The target is a bacterial polymerase nucleotidyl transferase domain-containing protein.

Target sequence: MTQAQLLQHIKNHAMDLYGDRFRGLVLYGSVARGEAGEDSDLDLLCLLEGPVDIIRETLRLTGDLYALQLQYLEMPISVKAVDVADYERGAYPLVIEARKEGVLV

Starting minibinder sequence: SKKLAKILLRAKKKVLKSIEDLLIIERDQLKSKLKKKGLEDTEEGKKILDAYHKLTTEEVKEAIKKFKKLYKKDLKEIVKEEEEEEEEEEEQ

Computed backbone of the complex, before any changes:
């Protein structure tokens, strides 16, 4: 499975799970910068319309994507759920960095 | 394969670290909301922070237990399958 196929699967899953609350999937970190190495992770933000319990939704997404991780051997898949309003306003360092370097999937 | 086992171990560590980072973010956001309402450093504000911490810690602990068991089980199955395949190839 290629990275592009994997990203599309994750995006489709998030759209199915969240429906109208889903606002986008952002690739960030070393992969987004073109600087990926052997220790790199595939870092993703799942943007959701609020209110968002970022812990609970991240745990849900992580559990749902475990089967894909078994099929993707290139690097760990890391998805974090965030409130899209927090992302757009840069409410904390995680979303500031993702806005700066991220690529919408 | 050995590559998959290494990726799963790294993925487990990443999930745990991600949850820790998100817990810090949520706590900081709650503190900021309490400050805006004038409740930061009050007894009411401290009770709200303590209640939040207890609830989220218990839920997160249970979820982490489930993830750790899942990763451990699958890592064991992968090692078994690798050993069985190696034995079959040697018998040919």
């Amino acid at each position: 499975m290629t990275q592009a196929q994997l990203l599309q699967h994750i995006k489709n899953h998030a759209m199915d799970l969240y429906g109208d609350r889903f606002r986008g999937l952002v690739l960030y970190g070393s992969v987004a910068r073109g600087e990926a190495g052997e220790d790199s992770d595939l870092d993703l933000l799942c943007l959701l319309e609020g209110p968002v319990d970022i812990i609970r939704e991240t745990l849900r997404l992580t559990g749902d994507l475990y089967a894909l991780q078994l099929q993707y051997l290139e690097m760990p898949i890391s998805v974090k759920a965030v409130d899209v309003a927090d992302y757009e306003r840069g409410a904390y360092p995680l979303v500031i960095e993702a806005r700066k370097e991220g690529v919408l999937v | 394969s050995k590559k998959l086992a290494k990726i799963l171990l790294r993925a487990k560590k990443k999930v745990l670290k991600s949850i820790e980072d998100l817990l810090i973010i949520e706590r900081d956001q709650l503190k900021s909301k309490l400050k805006k309402k004038g409740l930061e450093d009050t007894e009411e504000g401290k009770k709200i922070l303590d209640a939040y911490h207890k609830l989220t810690t218990e839920e997160v602990k249970e979820a982490i237990k489930k993830f750790k068991k899942l990763y451990k089980k699958d890592l064991k199955e992968i090692v078994k399958e690798e050993e069985e395949e190696e034995e079959e190839e040697e018998e040919q």

None of these binders has been made or assayed; all structures and binding effects are predictions.

The first candidate changes binder Glu26 to Gln and Leu70 to Ser. Glu26 touches target Ile54 and Ile55, hydrogen-bonds to the Ile54 backbone and lies near Asp53, while Leu70 rests on target Tyr66. Predicted binding is about the same, so the starting design remains the parent sequence. Gln26 keeps only Ile55, and Ser70 has no steady partner. Relieving repulsion from Asp53 may offset the lost contacts.

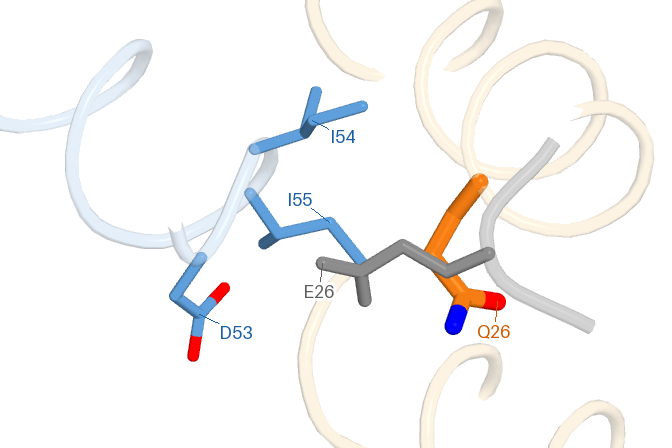
Glu26 to Gln, with the old side chain gray, the new one orange, and target Asp53, Ile54 and Ile55 blue. Here and below, any dashes link polar atoms that lie close in one sampled model; a bond that most other predictions lack is treated as absent in the text.

Next come Ser1 to Thr and Glu59 to Tyr. Ser1 makes no lasting target contact, while Glu59, on the binder's second helix, forms a salt bridge with target Arg56. The pair is expected to leave affinity essentially unchanged and is not kept. Thr1 stays free, and Tyr59 lies against target Ile55, Arg56 and Leu59, so aromatic packing may substitute for the charge pair.

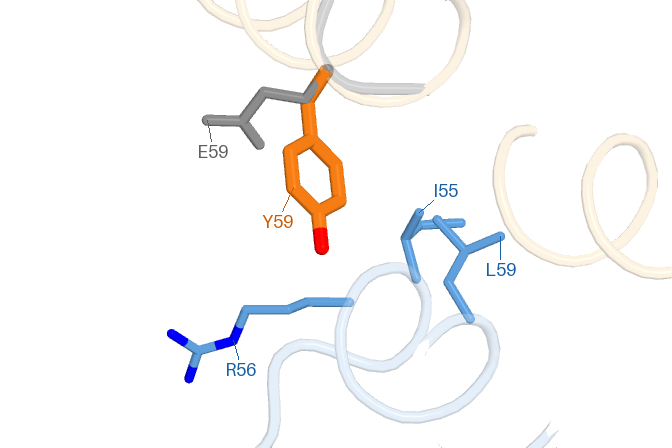
Glu59 to Tyr, beside target Ile55, Arg56 and Leu59.

On the binder's first helix, Arg10 changes to Tyr and Gln29 to His. Arg10 hydrogen-bonds to the target backbone from Glu38 to Ser40, touches Asp39 and Pro76, and pairs with Asp41. Gln29 hydrogen-bonds to target Asp86 and touches Tyr92. Predicted binding is stronger, and this candidate becomes the parent sequence. Tyr10 hydrogen-bonds to Asp39 and still meets Pro76, while His29 sits against target Ile54 and Tyr92. Binder Ala11 and Lys14 also reach Pro76. Rings may suit these partly nonpolar surfaces, though neither change can be credited alone.

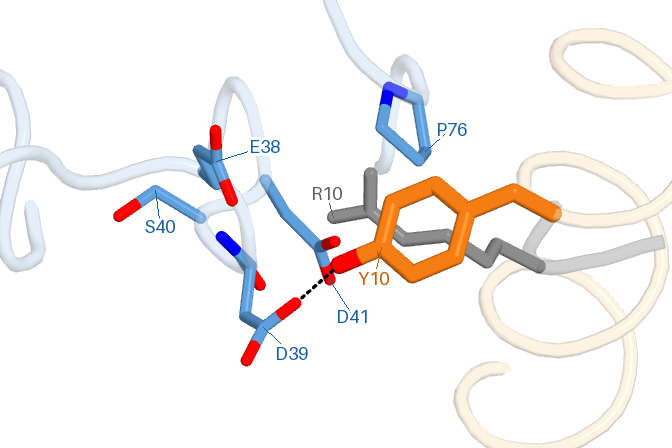
Arg10 to Tyr, with target Glu38, Asp39, Ser40, Asp41 and Pro76.

Binder Lys14 to Tyr replaces a residue that forms a salt bridge with target Asp41, hydrogen-bonds to the Asp39 backbone and touches Pro76. The change is predicted to weaken binding greatly and is dropped. The binder can no longer be placed reliably, so its contacts are unknown. Losing a positive charge beside this acidic loop is a plausible cause.

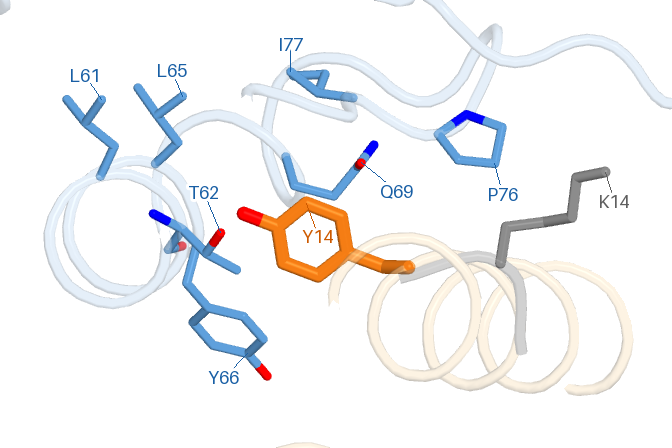
Lys14 to Tyr, overlaid on the parent's pose near target Thr62, Tyr66, Gln69, Pro76 and Ile77.

Binder Tyr71, which leans on target Tyr66, changes to Glu. Predicted binding is much weaker, and the parent sequence stands. Glu71 only grazes Tyr66, and binder Tyr10 and Ala11 lose contacts with target Asp39 and Pro76, respectively. A carboxylate is probably a poor replacement for a ring packed against another ring.

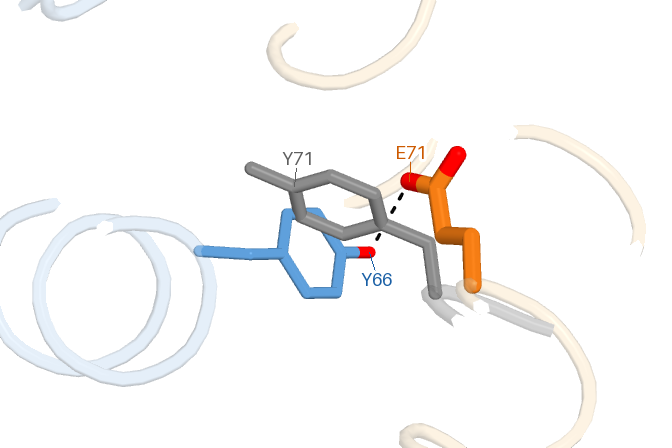
Tyr71 to Glu at target Tyr66, with the parent overlaid on the new pose.

Leu8 to Val is paired with Leu22 to Phe. Binder Leu8 touches target Leu70, and binder Leu22 sits among target Thr58, Leu59 and Lys80. Together the changes are expected to reduce affinity sharply, so both leucines stay. No dependable bound arrangement emerges. Phenylalanine may crowd its site, or the shorter, branched valine may pack poorly and unsettle the helix; the effects cannot be separated.

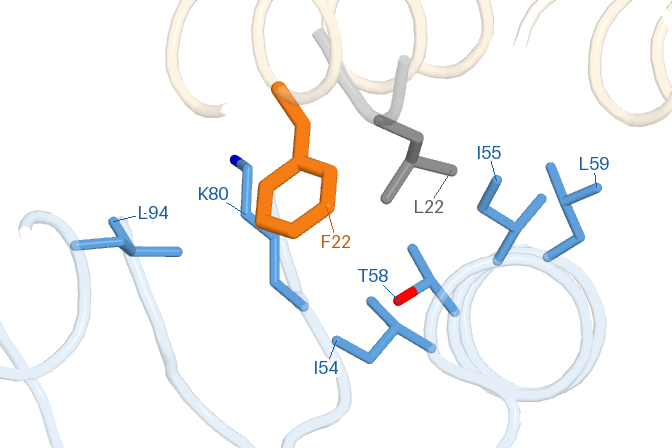
Leu22 to Phe, among target Ile54, Ile55, Thr58, Leu59, Lys80 and Leu94.

On the binder's second helix, Phe67 changes to Gln and Asp74 to Ser. Phe67 covers target Thr62 and Gly63, while Asp74 touches and hydrogen-bonds to target Tyr66. Predicted binding holds roughly level, and neither change is adopted. Gln67 merely brushes those target residues, and Ser74 preserves the hydrogen bond. The ring at position 67 therefore seems dispensable, at least in this pairing.

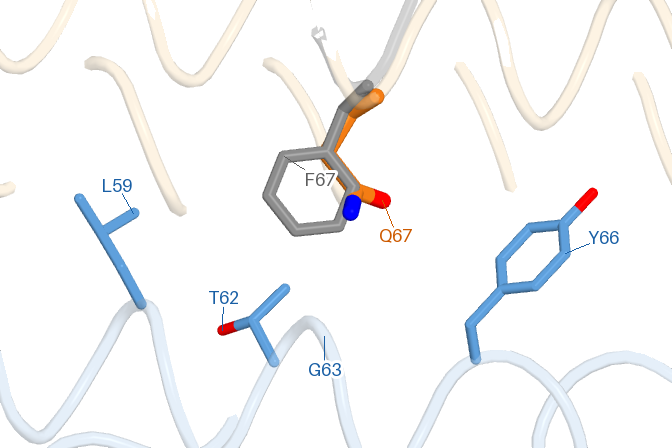
Phe67 to Gln, facing target Leu59, Thr62, Gly63 and Tyr66.

Binder Glu26 to Lys reverses the charge of a residue that touches target Ile55 in the parent sequence. This is predicted to weaken binding severely, and Glu26 is retained. The candidate has no trustworthy pose, leaving no contacts to explain the result. Since glutamine is tolerated in the first candidate, the trouble may lie in adding lysine rather than removing the acid, even with target Asp53 nearby.

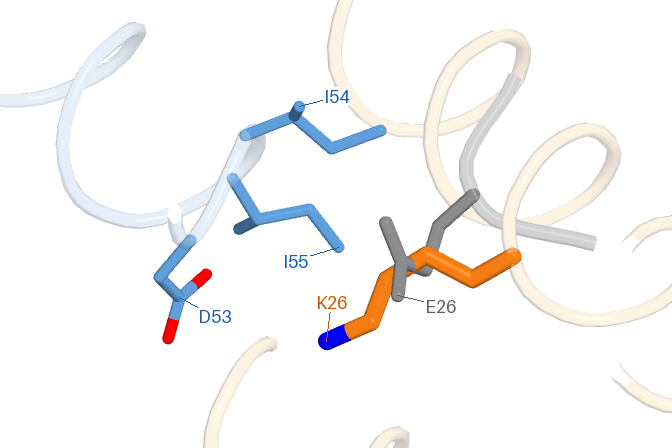
Glu26 to Lys, near target Asp53, Ile54 and Ile55.

Another candidate combines Lys36 to Arg with Asp74 to Glu. Binder Lys36 lies near the similarly charged target Arg89, and binder Asp74 hydrogen-bonds to target Tyr66. Predicted binding is far weaker, and the pair is discarded. Arg36 gains a salt bridge with target Asp86 but remains near Arg89, while Glu74 touches Tyr66 without the hydrogen bond. Binder Ser32 also loses hydrogen bonds to target Arg89 and Ala91. Either larger side chain could be disturbing these polar contacts.

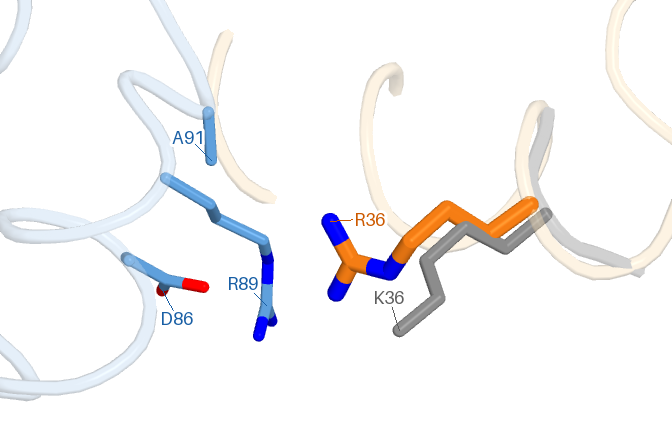
Lys36 to Arg, with target Asp86, Arg89 and Ala91.

Binder Leu70, another neighbor of target Tyr66, changes to Tyr. The change is expected to reduce affinity substantially and is not carried forward. Tyr70 still meets Tyr66, but binder Tyr10, Ala11 and Leu22 lose packing against target Asp39, Pro76 and Lys80, respectively. With serine tolerated here, the likely problem is extra bulk shifting the binder.

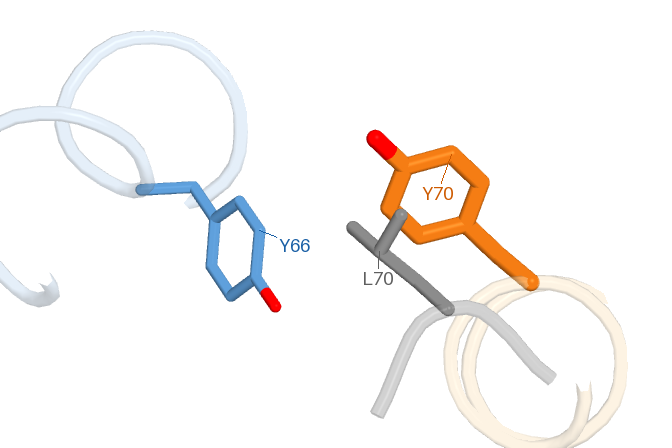
Leu70 to Tyr, next to target Tyr66.

Binder Ile7 to Gln alters a residue early in the first helix that touches target Leu73. It is predicted to strengthen binding, and Gln7 joins Tyr10 and His29 in the parent sequence. Gln7 still touches Leu73. Binder Asp74 now reaches target Leu70, while binder Leu8, Ala11 and Lys14 give up contacts. These shifts do not clearly explain the gain, though a flexible, helix-friendly polar residue may suit this edge of the interface.

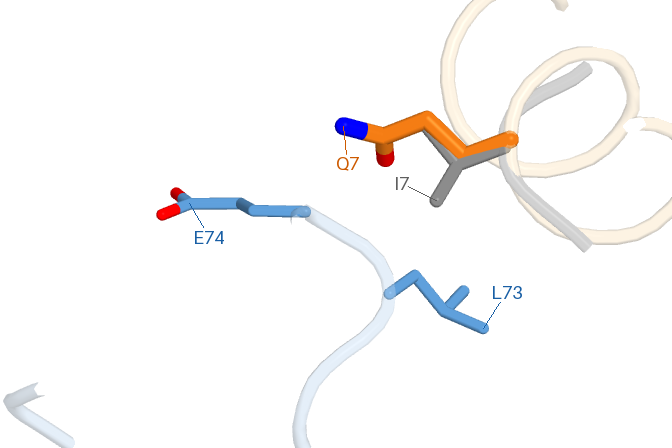
Ile7 to Gln, beside target Leu73 and Glu74.

Ser32 to Tyr comes with Ile64 to Val. Binder Ser32 hydrogen-bonds to the backbone of target Ala91, and binder Ile64 has no regular target partner. Expected affinity hardly moves, so the parent sequence is kept. Tyr32 rests on Ala91 and hydrogen-bonds to target Arg89, while Val64 remains unengaged. This looks like an even exchange of contacts.

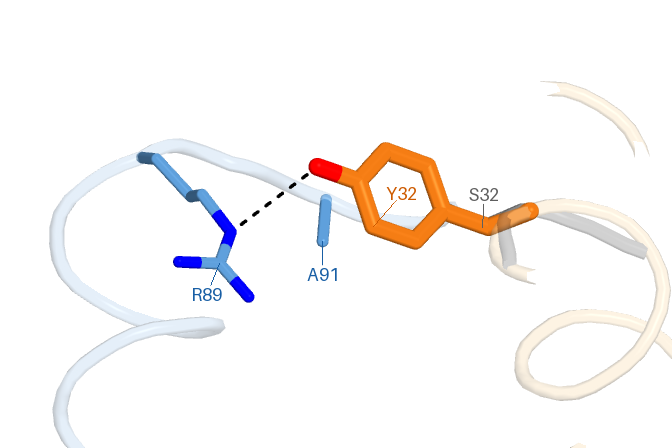
Ser32 to Tyr, with target Arg89 and Ala91.

Binder Ser18, which hydrogen-bonds to Ser78 and Lys80 on a target strand, changes to Asp. Predicted binding is comparable, and serine stays. Asp18 keeps the bond to Ser78 and forms a salt bridge with Lys80, but it approaches target Asp41, and binder Leu22 loses touch with Lys80. Repulsion and lost packing may cancel the new attraction.

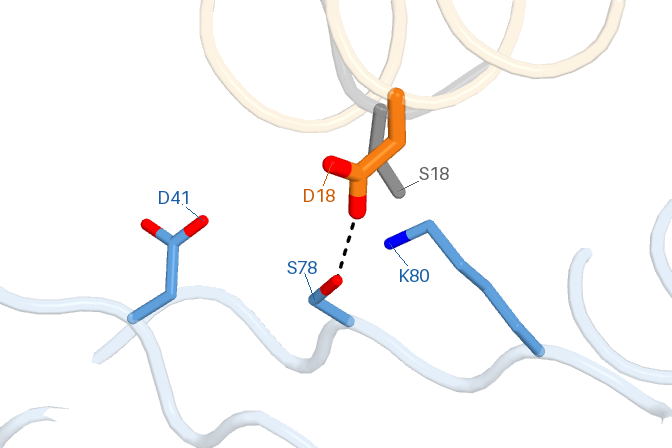
Ser18 to Asp, among target Asp41, Ser78 and Lys80.

Binder Tyr10 to Arg restores the starting residue where tyrosine touches target Asp39 and Pro76 and hydrogen-bonds to the Asp39 backbone. The reversal is predicted to leave binding much as it is, and Tyr10 remains. Arg10 only skims target Glu38, Asp39 and Pro76. Tyrosine thus appears nonessential with Gln7 present, hinting that His29 matters to the earlier paired gain, although it is never tried alone.

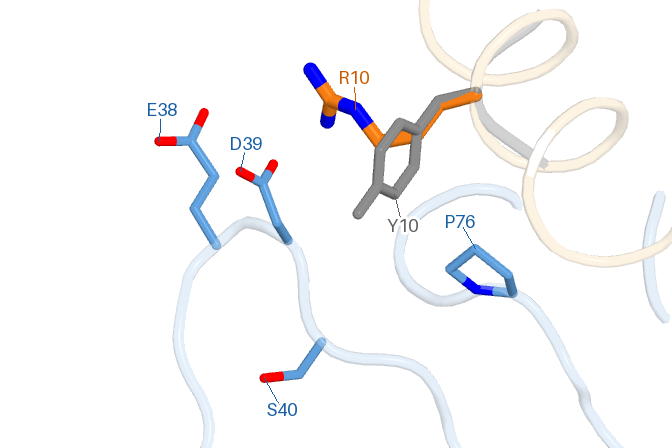
Tyr10 to Arg, near target Glu38, Asp39, Ser40 and Pro76.

Ser18 to Asp returns alongside Lys61 to Asn. Binder Ser18 bonds to target Ser78 and Lys80, whereas binder Lys61 has no persistent target contact. No appreciable shift in affinity is expected, and the parent sequence is unchanged. Asp18 again pairs with Lys80 while lying near target Asp41, and Asn61 finds no partner. The same balance of charges probably applies.

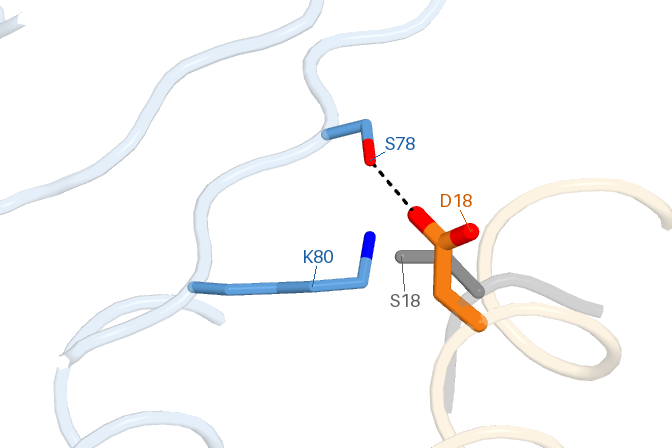
Ser18 to Asp, facing target Ser78 and Lys80.

Binder Lys14 to Ser shortens the side chain that pairs with target Asp41 and touches Pro76. Predicted binding is much weaker, so Lys14 is kept. Ser14 instead contacts target Gln69 and Ile77, bonding to the latter's backbone. Binder Tyr10 loses target Asp39, and binder Ser18 loses its bond to target Ser78. As both small serine and large tyrosine fare poorly, lysine's salt bridge likely helps position the helix.

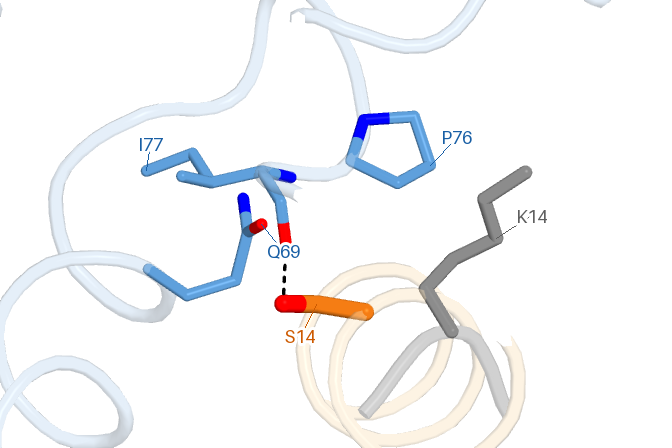
Lys14 to Ser near target Gln69, Pro76 and Ile77, with the parent overlaid on the new pose.

The best design carries Ile7 to Gln, Arg10 to Tyr and Gln29 to His. Its predicted binding is far stronger than that of the starting design, and its interface is modelled with confidence.

Final sequence: SKKLAKQLLYAKKKVLKSIEDLLIIERDHLKSKLKKKGLEDTEEGKKILDAYHKLTTEEVKEAIKKFKKLYKKDLKEIVKEEEEEEEEEEEQ

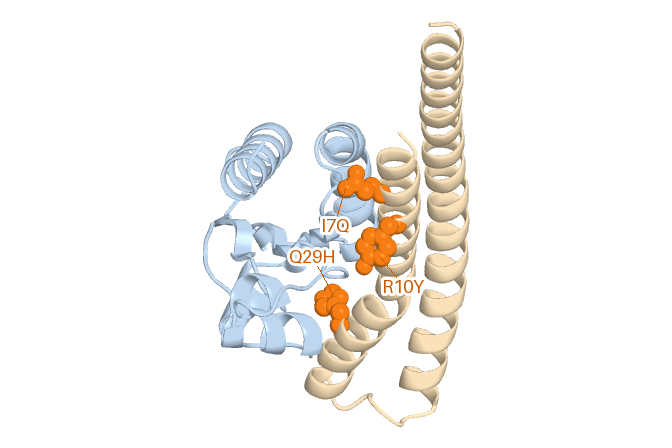
The final complex, with the target pale blue, the binder pale orange and the changed side chains as orange spheres.

Against this target, the predictions favor a first helix with Lys14 reaching target Asp41 and a small hydrogen-bonding residue at binder position 18 facing target Ser78 and Lys80. Binder Ile19, Leu22 and Ile25 supply aliphatic packing around target Ile54, Ile55 and Leu59. Glutamine is favored at binder position 7, as is His29 together with Tyr10, though arginine serves about equally at 10. On the second helix, the predictions favor surrounding target Tyr66 with aromatic Tyr71, a modestly sized residue at 70 and a short hydrogen-bonding residue at 74. Binder positions 32, 59 and 67 appear more permissive. The predictions argue against replacing Lys14 or placing lysine at 26, tyrosine at 70 or glutamate at 71, and against combining Val8 with Phe22 or Arg36 with Glu74.